The surface this nanobody covered on its target, a TfoX N-terminal domain-containing protein from a Gammaproteobacteria bacterium, consisted mainly of a helix near the N-terminus, hydrophobic side chains on neighboring strands, and a helical stretch near the C-terminus.

Target sequence: MTISPGHEQFVEYVVDLSQVIGPVYSKRMFGGHGIFLEGVMFGLVFNSTLYFKVDSDSRERYVSRGLDPFSYERKGKTTNLNYYQAPEEVLDDLNHERLE

Starting nanobody, the first lead: QVQLVETGGGLVQAGGSLRLSCAASGNTSNIKGQGWFRQAPGKQRELVAAILLKVFEIYADSVKGRFTISRDNTKGSVYLQMNSLKPEDTAVYYCAAEQRLGRGQYERYWGRGTQVTVSS

Nothing was measured experimentally; all structures and binding effects were computational predictions. Residues are numbered sequentially along each chain, not by an antibody scheme.

## Variant 1

Two mutations came together: N to D at position 30 in CDR1, and F to V at position 56 in CDR2. The asparagine had grazed target E97, while the phenylalanine lay against target F42 and F52. Predicted affinity decreased sharply. No reliable pose emerged, and neither mutation could be blamed alone.

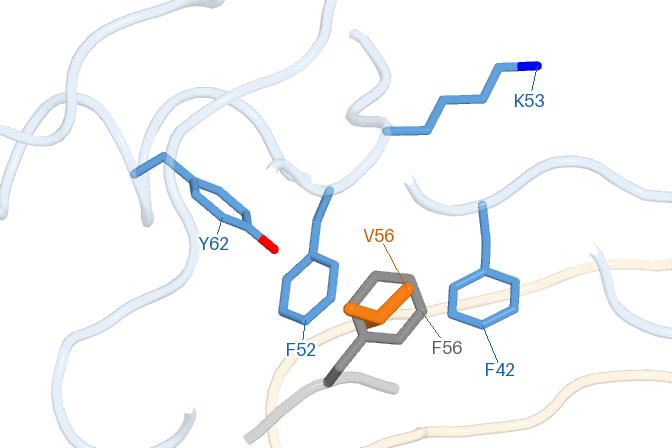
F to V at position 56, with the old side chain gray, the new one orange, and target F42, F52, K53 and Y62 blue. Only one of the repeated predictions is pictured each time, with dashes for its possible hydrogen bonds; the text counts only contacts that most of the models share.

## Variant 2

F to L at position 56, on its own, replaced the ring touching target F42 and F52. The variant ranked far lower than the current lead and could not be placed confidently. This binding arrangement probably relied on a flat ring meeting the target's aromatic pair.

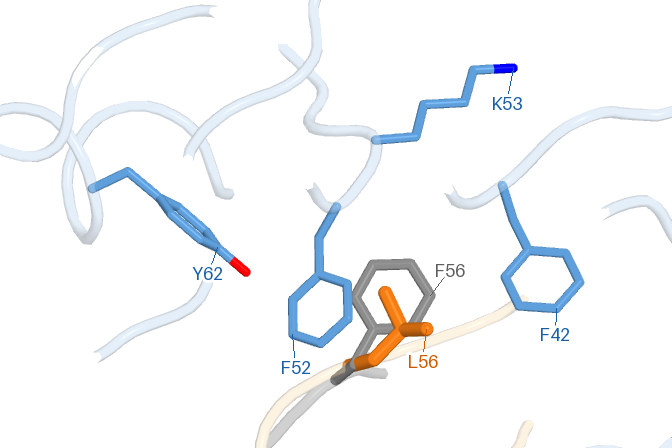
F to L at position 56, beside target F42 and F52.

## Variant 3

R to M at position 100 altered a CDR3 residue that rested on target Y13 and L17 and formed a salt bridge with D16. It gave a much poorer predicted binder, with no dependable pose. Methionine's inability to pair with the aspartate was a plausible cause.

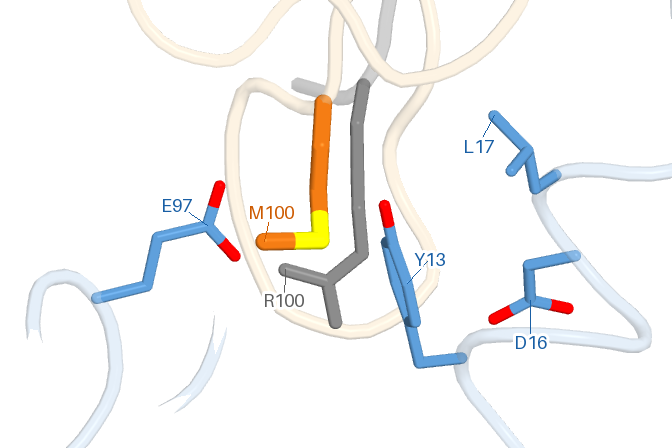
R to M at position 100, near target Y13, D16 and L17.

## Variant 4

G lacks a side chain, so F to G at position 56 removed the group contacting target F42 and F52. The ranking hardly moved, and the lead was kept. Glycine made no lasting contact, but the nanobody adopted a different pose, which may have compensated for the missing ring.

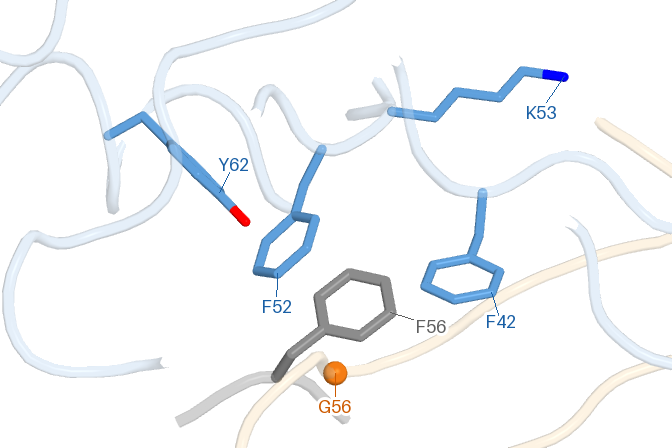
F to G at position 56, with target F42 and F52.

## Variant 5

G to S at position 33 added a small side chain where CDR1 only brushed target L17 and V20. Predicted affinity increased, and this became the current lead. Serine hydrogen-bonded to the backbone of target L17. Elsewhere, binder F37 reached target V20, while binder E98 let go of target Q19. Filling a small gap or stiffening the loop may have mattered as much as the new bond.

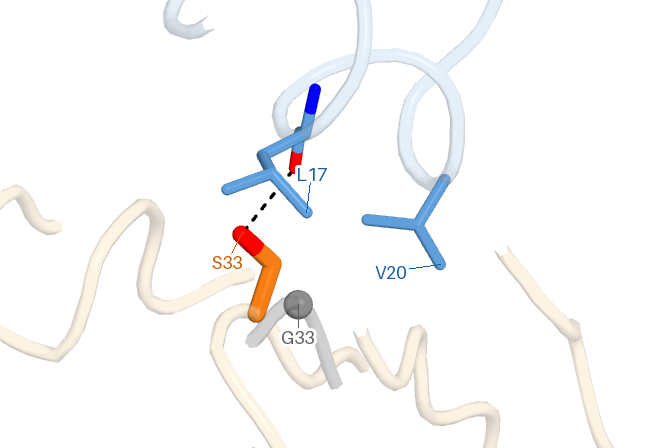
G to S at position 33, next to target L17 and V20.

## Variant 6

L to N at position 52 was paired with Y to N at position 106. The CDR2 leucine had sat against target S18, I21 and F42; the CDR3 tyrosine had touched target L17 and hydrogen-bonded to D16. The pair ranked about level with the lead and was not adopted. In a changed pose, binder N52 met target I21 and binder N106 bonded to the target Q19 backbone, so the result said little about the original arrangement.

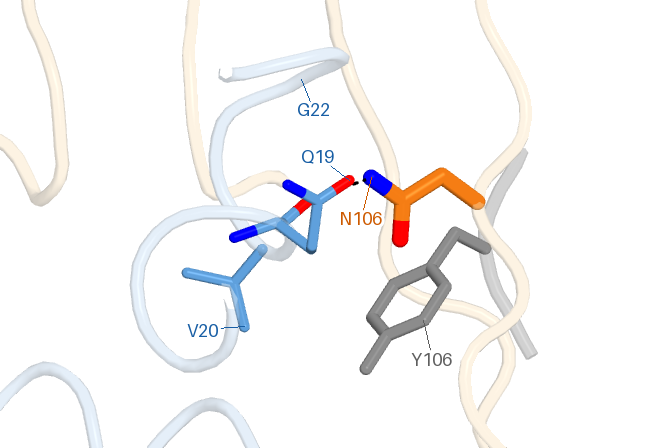
Y to N at position 106 near target Q19, V20 and G22, with the old binder laid onto the new pose.

## Variant 7

S to T at position 33 accompanied A to Y at position 97 in CDR3. Serine had bonded to the target L17 backbone, and alanine had skimmed target V20. Predicted affinity was essentially unchanged, leaving the lead in place. Threonine kept the bond and nestled against target L17 and V20, while tyrosine found no steady partner. Retaining the hydroxyl probably made threonine a mild substitution.

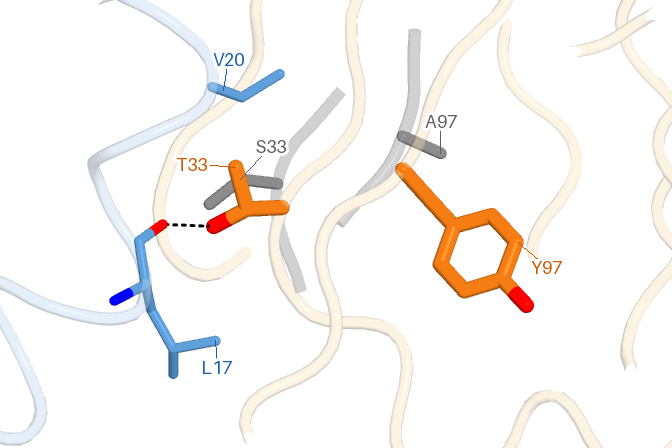
S to T at position 33 and A to Y at position 97, with target L17 and V20.

## Variant 8

This variant combined S to D at position 33, which bonded to the target L17 backbone, with L to F at position 52, which contacted target S18, I21 and F42. It ranked far lower and yielded no trustworthy pose. A buried charge, an oversized ring or both could have been responsible.

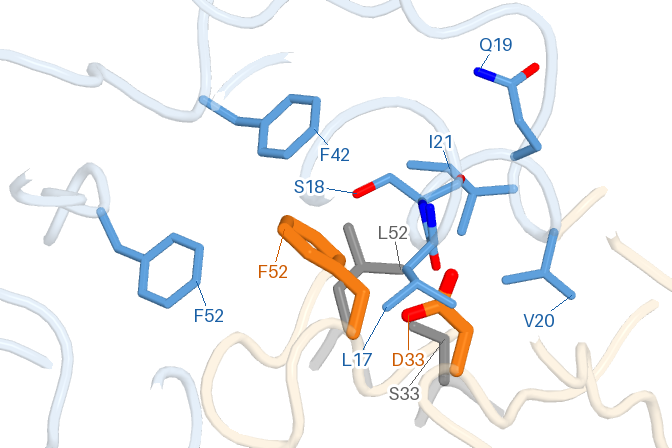
L to F at position 52 and S to D at position 33, laid onto the earlier pose near target L17, I21 and F42.

## Variant 9

L to W at position 52 enlarged the side chain facing target S18, I21 and F42. The result was a poorer predicted binder. Tryptophan hydrogen-bonded to target S18 and extended to residues including V14, I35, L50 and F52, but binder S33 lost its bond to target L17. The bulk apparently gained contacts at its neighbors' expense.

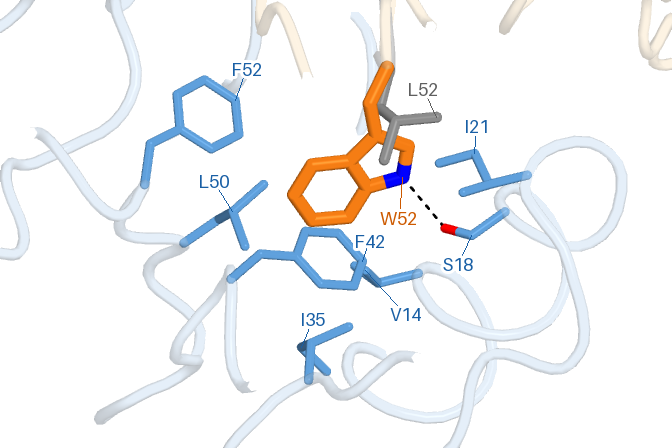
L to W at position 52, among target V14, S18, I21, F42 and F52.

## Variant 10

L to M at position 52 put an unbranched chain at the same site, by target S18, I21 and F42. A large decrease in predicted affinity followed. Methionine kept those partners, so the contacts did not explain the drop; leucine's shape may simply have fitted better.

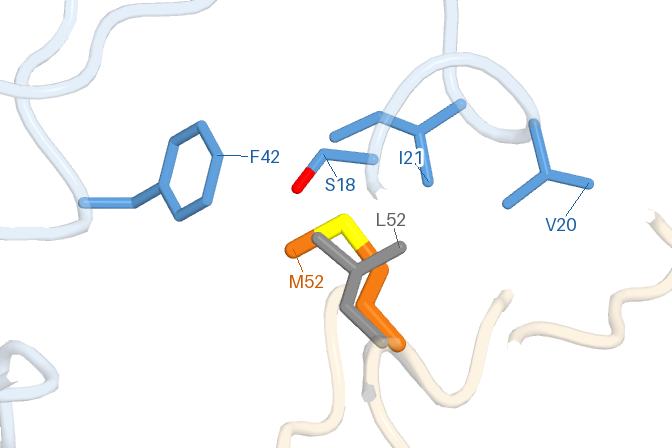
L to M at position 52, facing target S18, I21 and F42.

## Variant 11

I to A at position 58 shortened a CDR2 side chain lying on target I21. This ranked lower than the current lead. Alanine made no persistent contact, suggesting that the longer hydrophobic group had been useful.

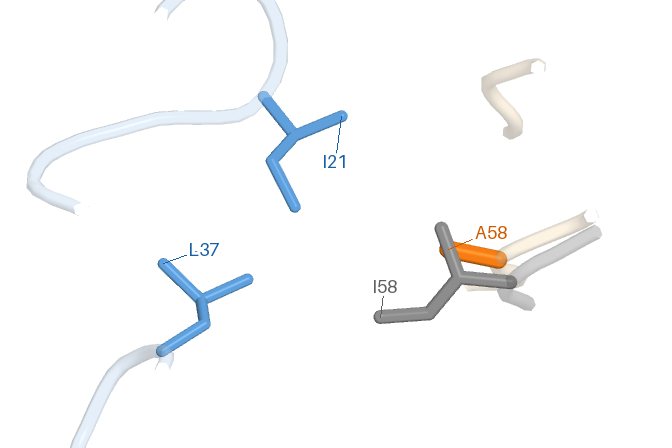
I to A at position 58, near target I21 and L37.

## Variant 12

I to E at position 58 placed a charge at the same contact with target I21. Predicted affinity decreased steeply. Glutamate still reached that residue, and the likely cost was stripping water from a carboxylate against a nonpolar surface.

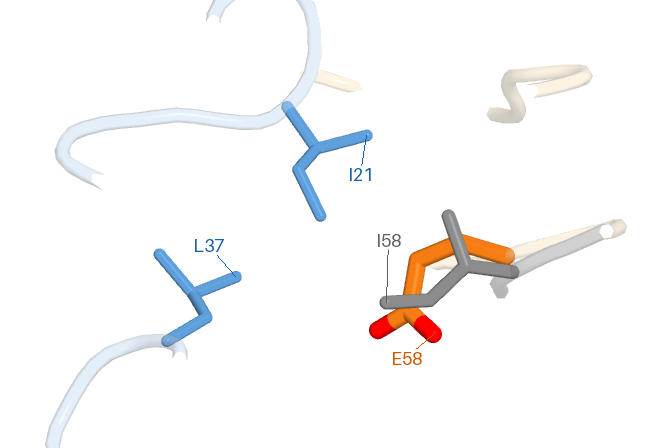
I to E at position 58, with target I21 and L37.

## Variant 13

A to V at position 50 enlarged a CDR2 residue that scarcely reached target I21. The variant was a poorer predicted binder. Valine made fuller contact with that isoleucine, which left the loss unexplained, although crowding within the nanobody was possible.

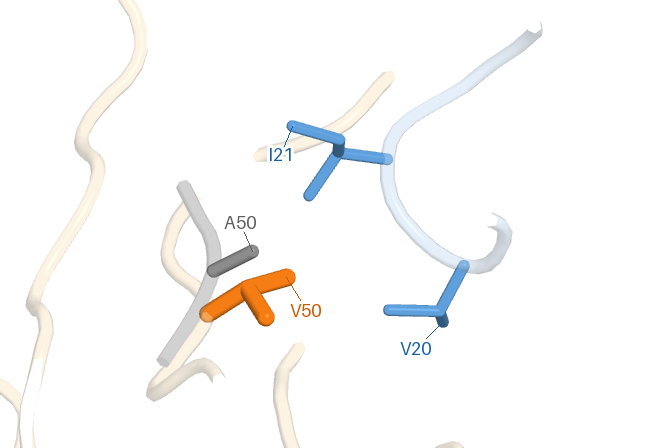
A to V at position 50, beside target V20 and I21.

## Variant 14

R to N at position 108 shortened a CDR3 residue that lay across target Q19 and V20 and bonded to the Q19 backbone. The ranking held about steady, and the lead stayed. Asparagine only grazed target V20, but binder E98 picked up a bond to the target Q19 backbone, perhaps offsetting the loss.

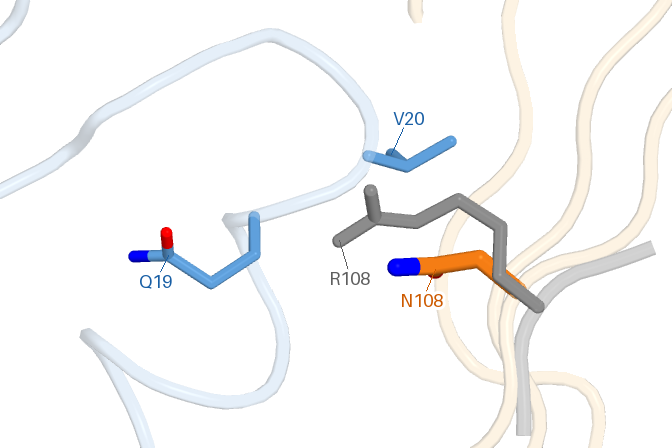
R to N at position 108, by target Q19 and V20.

## Variant 15

V to I at position 55 joined F to L at position 56. Valine had touched target F52, P87, E89 and V90, and phenylalanine target F42 and F52. The pair ranked far lower, without a credible pose. This echoed variant 2, so the leucine may have been sufficient; the isoleucine's effect remained unknown.

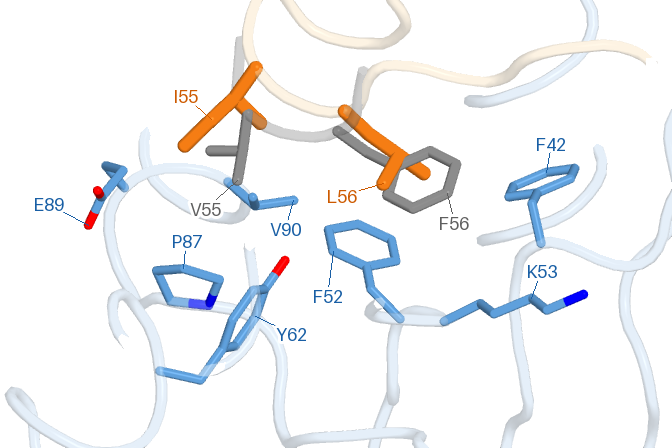
V to I at position 55 and F to L at position 56, with target F42, F52, P87 and V90.

## Variant 16

CDR3 received E to L at position 98 and R to S at position 103. Glutamate had touched target L17 and bonded to the V20 backbone, while arginine formed a salt bridge with target E97. This was a better predicted binder and became the current lead. Leucine lay against target L17, Q19 and V20, and serine hydrogen-bonded to target E12. A nonpolar residue plausibly suited that end of the helix, but neither mutation was tested alone.

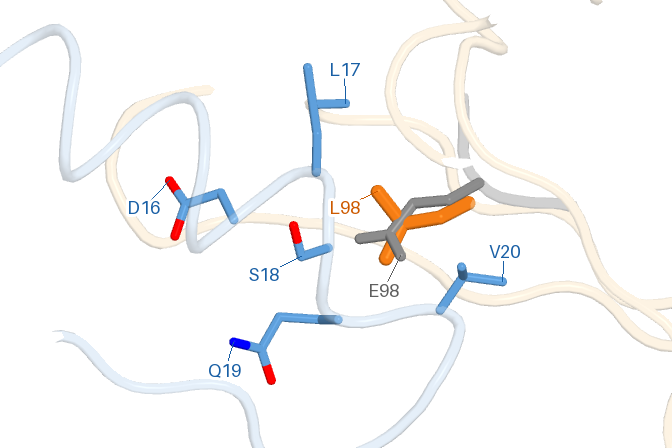
E to L at position 98, alongside target L17, Q19 and V20.

## Variant 17

F to Y at position 56, against target F42 and F52, came with L to R at position 98, against target L17, Q19 and V20. Predicted affinity changed little, and neither was kept. Tyrosine preserved the aromatic contacts and bonded to the target K53 backbone. Arginine touched target L17 and Q19 and bonded to the D16 backbone, but binder R100 lost its salt bridge to that residue. Gains and losses may have canceled.

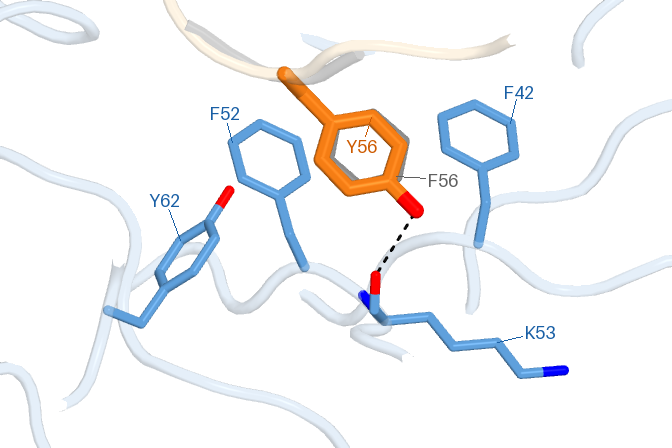
F to Y at position 56, near target F42, F52 and K53.

## Variant 18

S to E at position 33 replaced the residue that bonded to the target L17 backbone and touched V20. It ranked alongside the lead without displacing it. Glutamate lost the bond but leaned on both target residues, suggesting that packing could substitute for it.

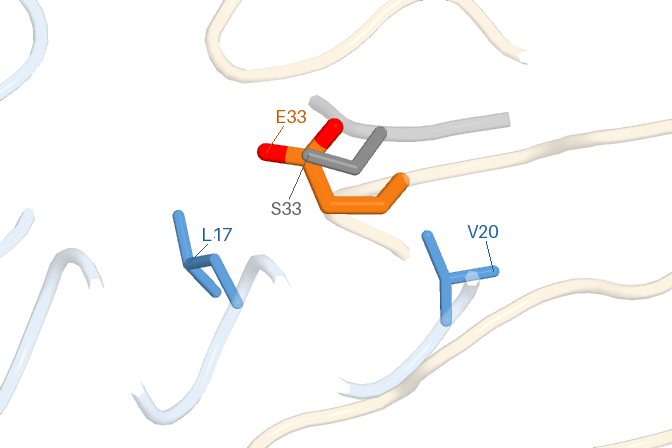
S to E at position 33, with target L17 and V20.

## The final design and what the predictions favored

Variant 16 was the best overall, carrying G to S at position 33, E to L at position 98 and R to S at position 103. It ranked far higher than the start, and its interface was predicted with moderate confidence.

Final sequence: QVQLVETGGGLVQAGGSLRLSCAASGNTSNIKSQGWFRQAPGKQRELVAAILLKVFEIYADSVKGRFTISRDNTKGSVYLQMNSLKPEDTAVYYCAALQRLGSGQYERYWGRGTQVTVSS

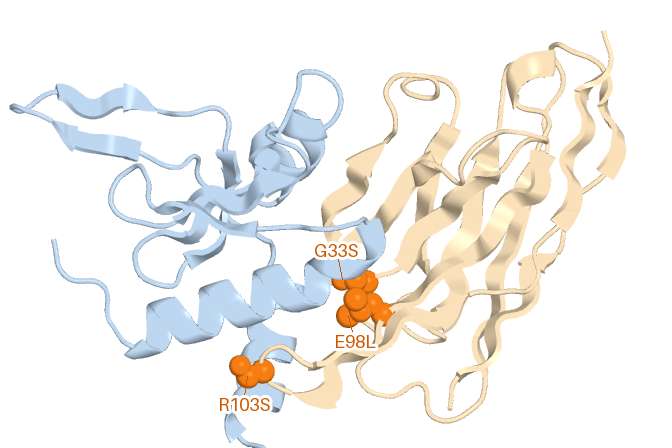
The final complex, with the target pale blue, the binder pale orange and side chains that differ from the start as orange spheres.

The predictions favored a closely fitted hydrophobic CDR2: leucine at position 52 against target S18, I21 and F42, an aromatic ring at 56 against target F42 and F52, and isoleucine at 58. Along the target helix, they favored arginine at binder position 100, paired with target D16, and serine over glycine at binder position 33, where threonine and glutamate were also tolerated. Binder L98 and S103 were favored as a pair, while R108 appeared replaceable.

The changes to avoid, by these predictions, were leucine at binder position 56, methionine at 100, tryptophan or methionine at 52, alanine or glutamate at 58, and valine at 50. Variants with glycine at 56 or asparagine at 52 held their rank only in different poses, and extra contacts alone did not ensure higher predicted affinity.